# Reshaping a nanobody's interface with a Curtobacterium immunity protein

The target is a contact-dependent growth inhibition system immunity protein from Curtobacterium: MESSPPYPAFDSLMGGAFNQDWRDEWTSVDEVLSEAPADHPATRSALLSELLRIRETCSEADVVDLLESMGSGFRPEIDAHLNALGWVDRLVDRINALDATHE

The starting binder is a nanobody (VHH): EVQLLESGGGLVQPGGSLRLSCAASGFWLGFFAMSWVRQAPGKGPEWVSGINRKKGTTYYADSVKGRFTISRDNSKNTLYLQMNSLRAEDTAVYYCAKSRQNGPGVPIDYRGQGTLVTVSS

The predicted pose of the binder on its target:
């Protein structure tokens, strides 16, 4: 099978859960994040790997472009009061905190 | 890598039951609307059932209502289709599909390779 988009777990979060209509289903950013990392450790591990690669290789503008290409309705500065790279860092911190409590 | 892997198909007599499974990899299944689509020999694809992301509202085609039940287990990243009171007309390859939009009949983002269900005496 041809490979998925370059960051499939990040796309699942940002283009799936946080799609253009995400507020119809979730009441807050924290509610979304409580569901993604906890339910499926293999996908959580994939997300962490992707986020670290994004942090290493992407500029701020690159991450903004990724979010747009994923069809995301999430806007880091409005919804999280962070720039796009800051949002990436926040997600890394969140996953690391979850791994510490479950490991 | 995104993957949807269907299983549980087989040969069953009319009136029988089967349970299909669809194991998802590379994404969180609960973040997408999920559906089953089937394709009978010589026919086009037919949407069978769907389940909305997050809330899990379920939908069924009239032809299967009351006989089939869609469900999912987010902790196992797996979608299910329970098929009861099977008829010869249910013979088809059944595909698991994910969509970014809730509701019946929405565009499919990705589908698996399918599992064959044969209902025959």
């Amino acid at each position: 099978m041809e490979s998925s988009p370059p960051y499939p777990a990040f796309d699942s979060l940002m283009g799936g859960a946080f799609n253009q209509d995400w507020r119809d289903e979730w009441t807050s950013v924290d509610e979304v994040l409580s569901e993604a990392p906890a339910d499926h450790p293999a996908t959580r591990s994939a997300l962490l790997s992707e986020l670290l690669r994004i942090r290493e290789t992407c500029s701020e503008a690159d991450v903004v472009d990724l979010l747009e290409s994923m069809g995301s309705g999430f806007r880091p500065e409005i919804d999280a009061h962070l720039n796009a790279l800051g949002w990436v860092d926040r997600l890394v911190d969140r996953i690391n905190a979850l791994d510490a409590t479950h490991e | 890598e995104v993957q949807l892997l269907e299983s549980g198909g087989g040969l069953v007599q009319p009136g029988g039951s089967l349970r299909l499974s669809c194991a998802a990899s590379g994404f969180w299944l609960g973040f997408f609307a999920m559906s089953w689509v089937r394709q009978a020999p010589g026919k086009g694809p037919e949407w069978v059932s769907g389940i909305n992301r997050k809330k899990g509202t379920t939908y069924y085609a009239d032809s299967v209502k009351g006989r089939f039940t869609i469900s999912r287990d987010n902790s196992k990243n797996t979608l299910y289709l329970q098929m009861n009171s099977l008829r010869a007309e249910d013979t088809a390859v059944y595909y698991c599909a994910k969509s970014r939009q809730n509701g019946p009949g929405v565009p499919i983002d990705y589908r698996g390779q399918g599992t064959l269900v044969t209902v025959s005496s």

Residues are numbered sequentially along each chain, not by an antibody scheme. Nothing here is measured in the lab: both the structures and the effect of each replacement are computed.

On one side of the target's site, Ala9, Ala36, Thr43, Arg44 and Leu47 receive the nanobody's CDR1 loop, which continues across target Ser12, Gly16 and Ala17. On the other, CDR2 meets an acidic patch of target Glu25, Glu31 and Glu35 around Trp26. Each variant is made from the running best, initially the starting design, and compared with it.

## G26F/W28L/R100Y

Binder Gly26 grazes target Pro8, Ala9 and Thr43. Binder Trp28 lies against target Ala9, Ala36, Thr43, Arg44 and Leu47, with hydrogen bonds to Ser12 and the Ala36 backbone. Binder Arg100 forms a salt bridge with target Asp11 and hydrogen bonds with Gly15 and Asn19.

Replacing all three is predicted to destabilize the complex severely. No reliable pose emerges, so the loss cannot be traced to particular contacts.

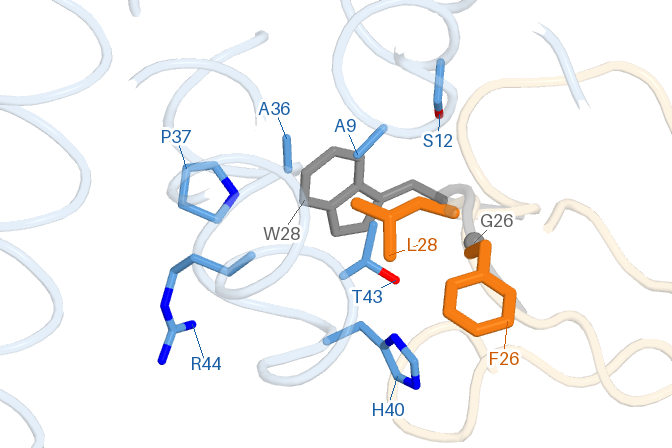
W28L and G26F laid onto the earlier pose near target Ala9, Ala36 and Arg44, with old side chains gray, new ones orange and target residues blue. Each close-up shows one of several predicted models, with close polar atoms joined by dashes; the discussion ignores those that don't recur across predictions.

## G26P/F27D/W28A

Here binder Gly26 and Trp28 change along with Phe27, which only brushes target Ser12 and Thr43. Predicted affinity falls steeply. The binder shifts, neither Pro26 nor Ala28 keeps a steady contact, and Asp27 just reaches target Thr43. Losing the broad indole surface is a likely cause, though proline may also distort the loop.

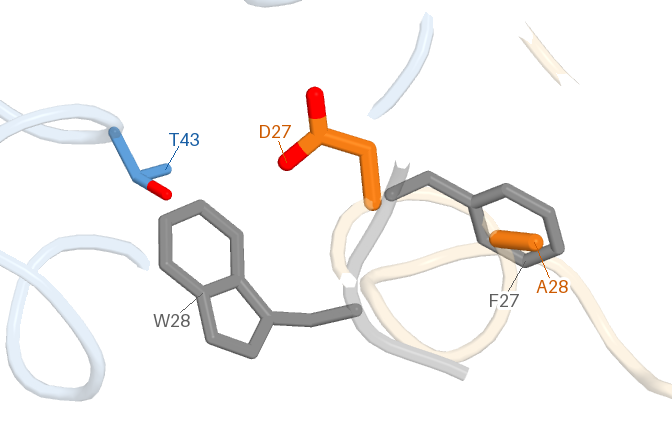
W28A and F27D near target Thr43, with the old binder laid onto the new pose.

## F27Y/K54N

Binder Phe27 gains a hydroxyl, while asparagine replaces Lys54, which rests on target Glu25 and Trp26 and pairs with Glu31 and Glu35. The complex is predicted to be much less stable, and its geometry is uncertain. A short, neutral side chain cannot make those salt bridges, which plausibly contributes.

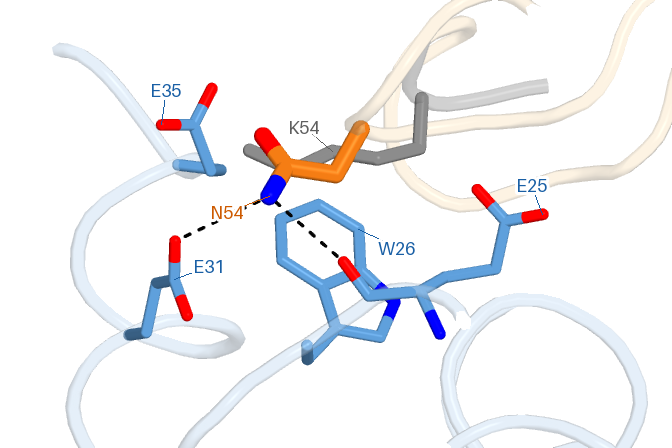
K54N beside target Glu25, Trp26, Glu31 and Glu35.

## F27Y/W28V

The same tyrosine now comes with valine in place of binder Trp28, whose contacts run from target Ala9 to Leu47. This brings a large fall in predicted affinity. There is no dependable pose to inspect, but valine is probably too small to cover that surface.

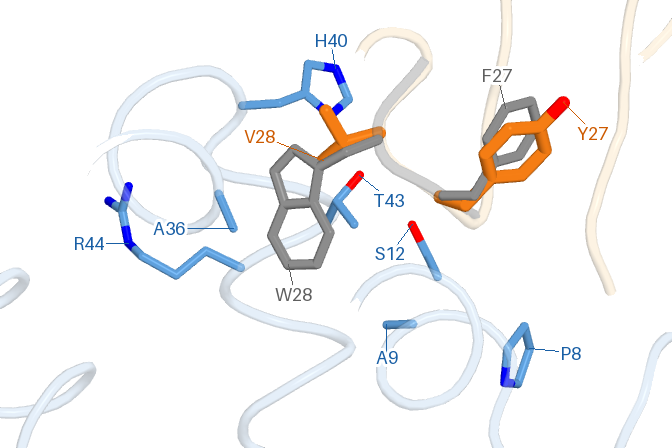
W28V and F27Y laid onto the earlier pose near target Ala9, Ser12, Ala36 and Thr43.

## G26E/R100Q/Y110H

Of these binder residues, Gly26 hardly touches the target, Tyr110 has no steady contact, and Arg100 holds target Asp11, Gly15 and Asn19. Predicted affinity falls. Binder Glu26 gains contacts with target Pro8 and Ala9, but Gln100 bonds only to target Asn19. The lost Asp11 salt bridge may outweigh the gains, although the three effects cannot be separated.

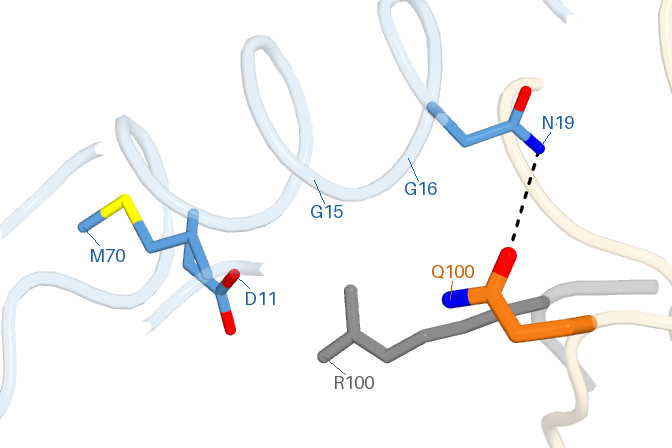
R100Q near target Asp11, Gly15 and Asn19.

## W28Q

Only binder Trp28 changes, at its seat among target Ala36, Thr43, Arg44 and Leu47. Glutamine is predicted to destabilize the complex greatly, leaving no trustworthy pose. This isolates the tryptophan's importance. Glutamine can also donate a hydrogen bond, so the missing ingredient is probably the large, flat ring.

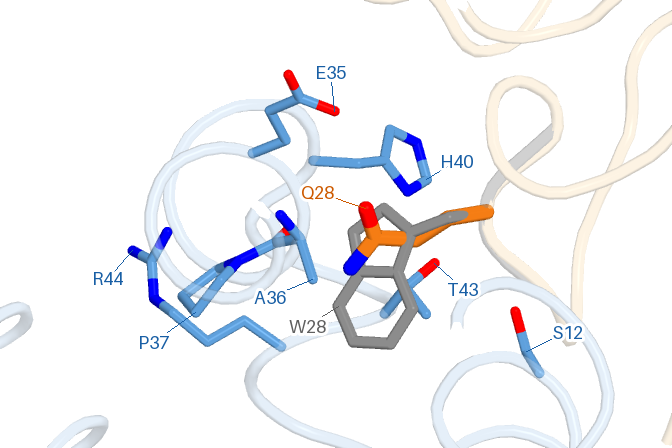
W28Q laid onto the earlier pose near target Ala36, Thr43 and Arg44.

## F32H/K54R

Binder Phe32 sits against target Ser12 and Gly16, and binder Lys54 bridges target Glu31 and Glu35. With both replaced, predicted affinity rises, and this variant becomes the running best.

His32 hydrogen-bonds to target Ser12, while Arg54 keeps both salt bridges and adds a bond to the target Glu25 backbone. Binder Arg53 now pairs with that glutamate, although Arg100 loses its bridge to target Asp11. Imidazole suits a serine hydroxyl, and guanidinium can reach several acceptors at once, so either replacement could be responsible.

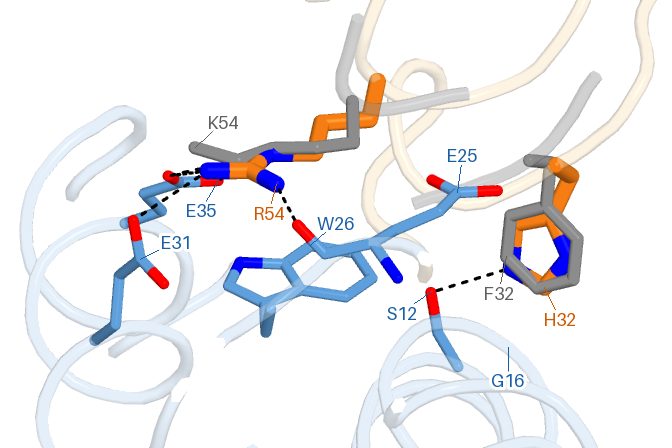
K54R and F32H with target Ser12, Glu25, Glu31 and Glu35.

## F27W/R53S

Binder Phe27 remains peripheral, whereas Arg53 hydrogen-bonds to target Gly16, Ala17 and Asn19, leans on Trp26 and pairs with Glu25. The two replacements are predicted to destabilize the complex. Trp27 makes only glancing contacts and Ser53 scarcely reaches target Glu25, suggesting that the bigger ring does not repay the lost polar network.

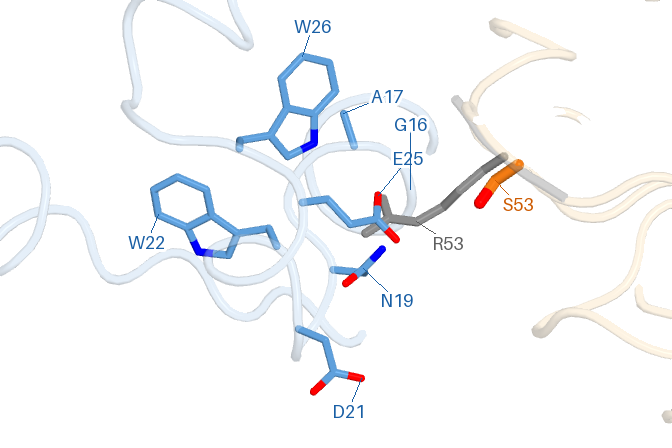
R53S near target Gly16, Ala17, Asn19, Glu25 and Trp26.

## F31L

Binder Phe31 covers target Gly16, Ala17, Trp26 and Ala36. With leucine there, predicted affinity falls sharply. Only the contact with target Ala17 survives, presumably because the smaller side chain cannot span the same patch.

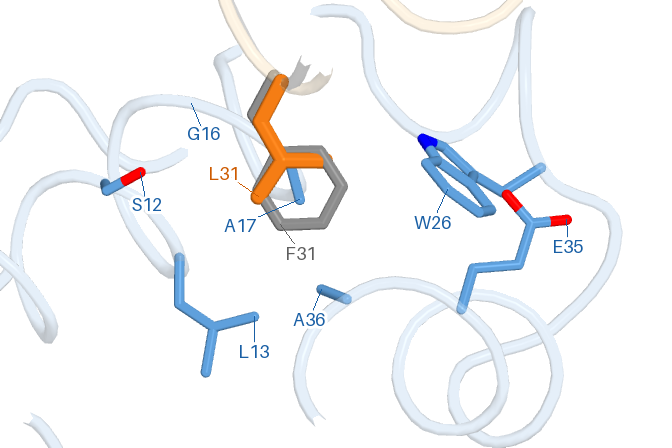
F31L among target Gly16, Ala17, Trp26 and Ala36.

## G26A/W28V/R54S

In the running best, binder Gly26 shares a backbone hydrogen bond with target Ala9. Binder Trp28 keeps its seat by target Thr43, and binder Arg54 engages the acidic patch. Changing all three is predicted to be strongly destabilizing. The binder has no reliable placement, as might follow from removing both the indole and two salt bridges.

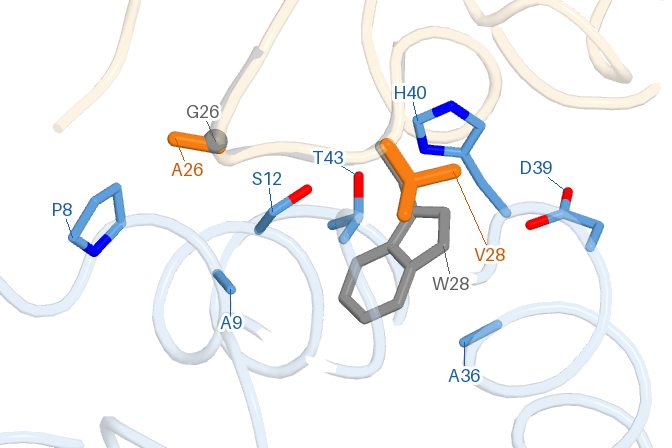
W28V and G26A laid onto the earlier pose near target Ala9, Ala36 and Thr43.

## F27L

Binder Phe27, which skims target Pro8, Ser12 and Thr43, is now replaced alone. Predicted affinity drops. Leu27 still brushes target Ser12 and Thr43, so the contacts offer little explanation.

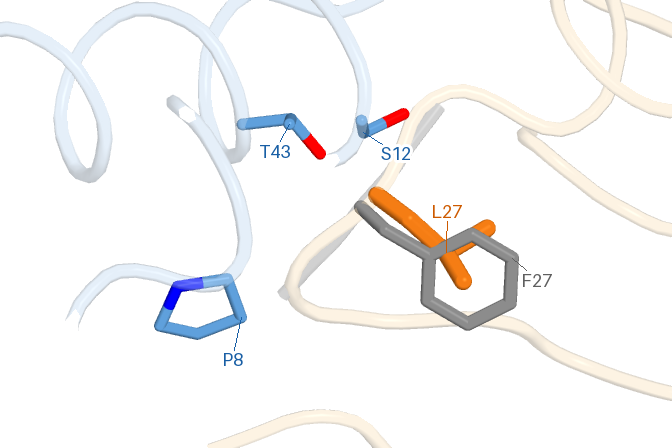
F27L near target Pro8, Ser12 and Thr43.

## F27Y

Tyrosine keeps the lightly engaged ring of binder Phe27 and adds a hydroxyl. It is predicted to destabilize the complex, even though Tyr27 sits more firmly on target Ser12. Since leucine also loses ground, phenylalanine may matter for the shape of CDR1 more than for direct contact.

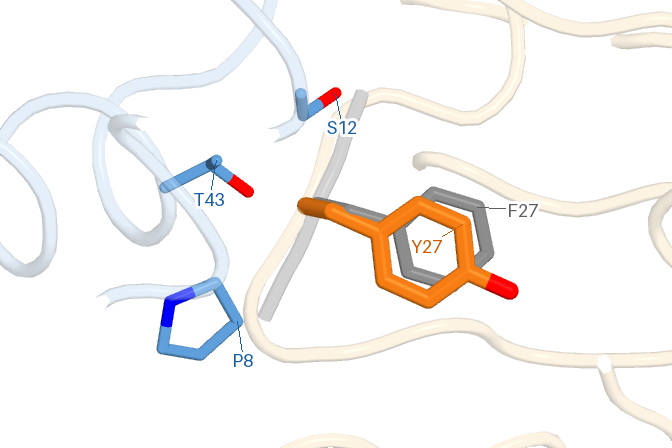
F27Y near target Pro8, Ser12 and Thr43.

## F27Y/W28I

Alongside that tyrosine, isoleucine takes the place of binder Trp28 against target Ala36, Thr43 and Arg44. The fall in predicted affinity is large, and no convincing pose remains. The loss exceeds that of F27Y alone, suggesting that hydrophobicity is not enough at position 28.

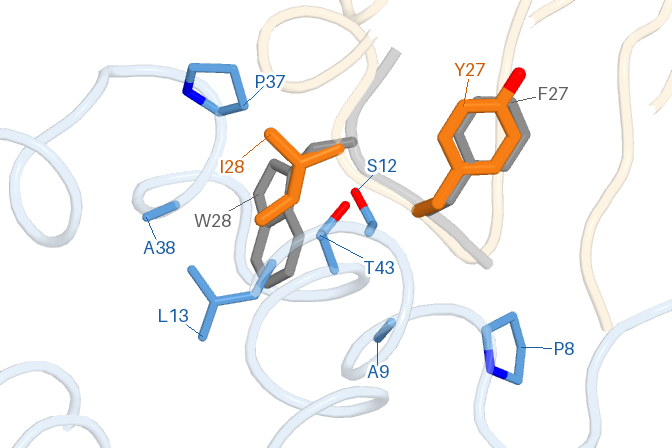
W28I and F27Y near target Ala9, Ser12, Pro37 and Thr43.

## G30K/F31L/V106G

Binder Gly30 and Val106 have no steady target contact, while Phe31 spans target Gly16, Ala17, Trp26 and Ala36. Together the replacements are predicted to stabilize the complex, and all three are carried forward.

Lys30 forms a salt bridge with target Asp39 and hydrogen-bonds to the backbones of Glu35 and Ala36. Leu31 touches target Ala17 and Ala36. Binder Trp28 gains a bond to the target Asp39 backbone, while Arg53 lets go of target Gly16, Ala17 and Trp26. F31L alone is strongly unfavorable, so context matters. The lysine's new bonds plausibly compensate, but no variant separates its effect from that of V106G.

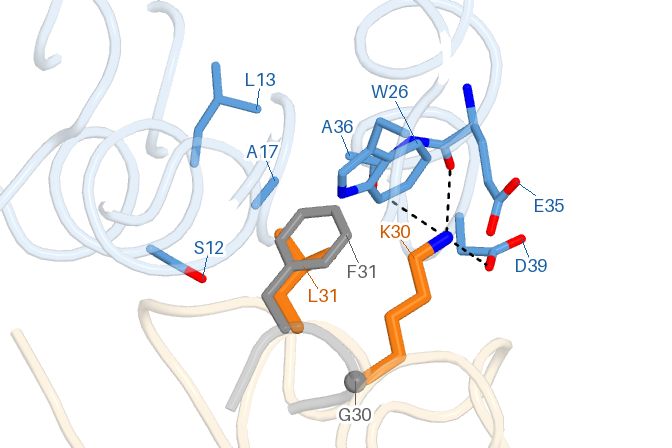
F31L and G30K with target Ala17, Glu35, Ala36 and Asp39.

## A33F

Binder Ala33 makes no lasting contact with the target. Predicted affinity rises with phenylalanine, giving a new running best. Phe33 makes no lasting contact either, though binder Arg53 now rests against target Asn19. Direct contacts do not explain the gain; the ring may help position neighboring loops.

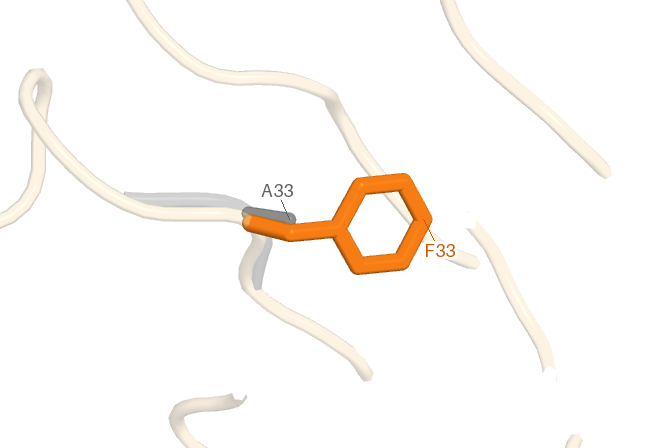
A33F, with no target residue close enough to be drawn.

## H32L/Y110L

Binder His32 hydrogen-bonds to target Ser12, and binder Tyr110 by now lies against target Glu2 and Pro5. Leucine at both positions is predicted to destabilize the complex. Leu32 touches target Ser12 without the hydrogen bond, and Leu110 has no steady contact. Either loss could account for the result.

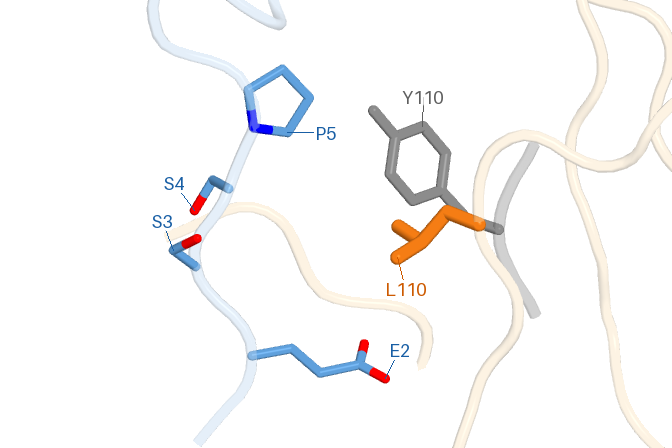
Y110L near target Glu2, Ser3, Ser4 and Pro5.

## G30K/F31L/F32H/A33F/K54R/V106G

The best design overall carries these six replacements, with a confidently modelled interface and much higher predicted affinity than the start: EVQLLESGGGLVQPGGSLRLSCAASGFWLKLHFMSWVRQAPGKGPEWVSGINRRKGTTYYADSVKGRFTISRDNSKNTLYLQMNSLRAEDTAVYYCAKSRQNGPGGPIDYRGQGTLVTVSS

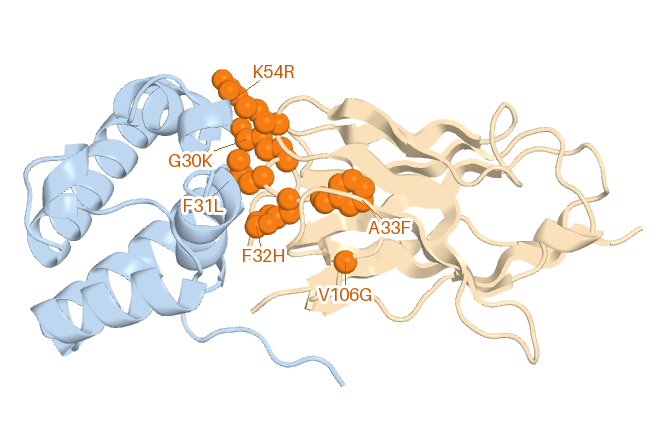
The whole final complex, with the target pale blue, the binder pale orange and side chains that differ from the start as orange spheres.

## What this target wants from a binder

The predictions favor an interface carried by CDR1 and CDR2. Its clearest anchor is binder Trp28, whose ring ends up against target Pro37, Thr43, Arg44 and Leu47. Every variant lacking it fares far worse.

They also favor long, positively charged side chains facing the target's acids: binder Lys30 at target Asp39, binder Arg53 at target Glu25, and binder Arg54 at target Glu31 and Glu35. A hydrogen-bonding residue at binder position 32 appears to suit target Ser12. These preferences all come from combined replacements, so they are less certain individually. Single replacements support phenylalanine at binder positions 27 and 33, despite little or no direct contact.

The predictions argue against smaller side chains at binder position 28, short neutral ones at 53 or 54, and substitutes for Phe27. Position 31 seems to need a hydrophobic side chain over target Ala17 and Ala36, with leucine favored only in the company of G30K/V106G.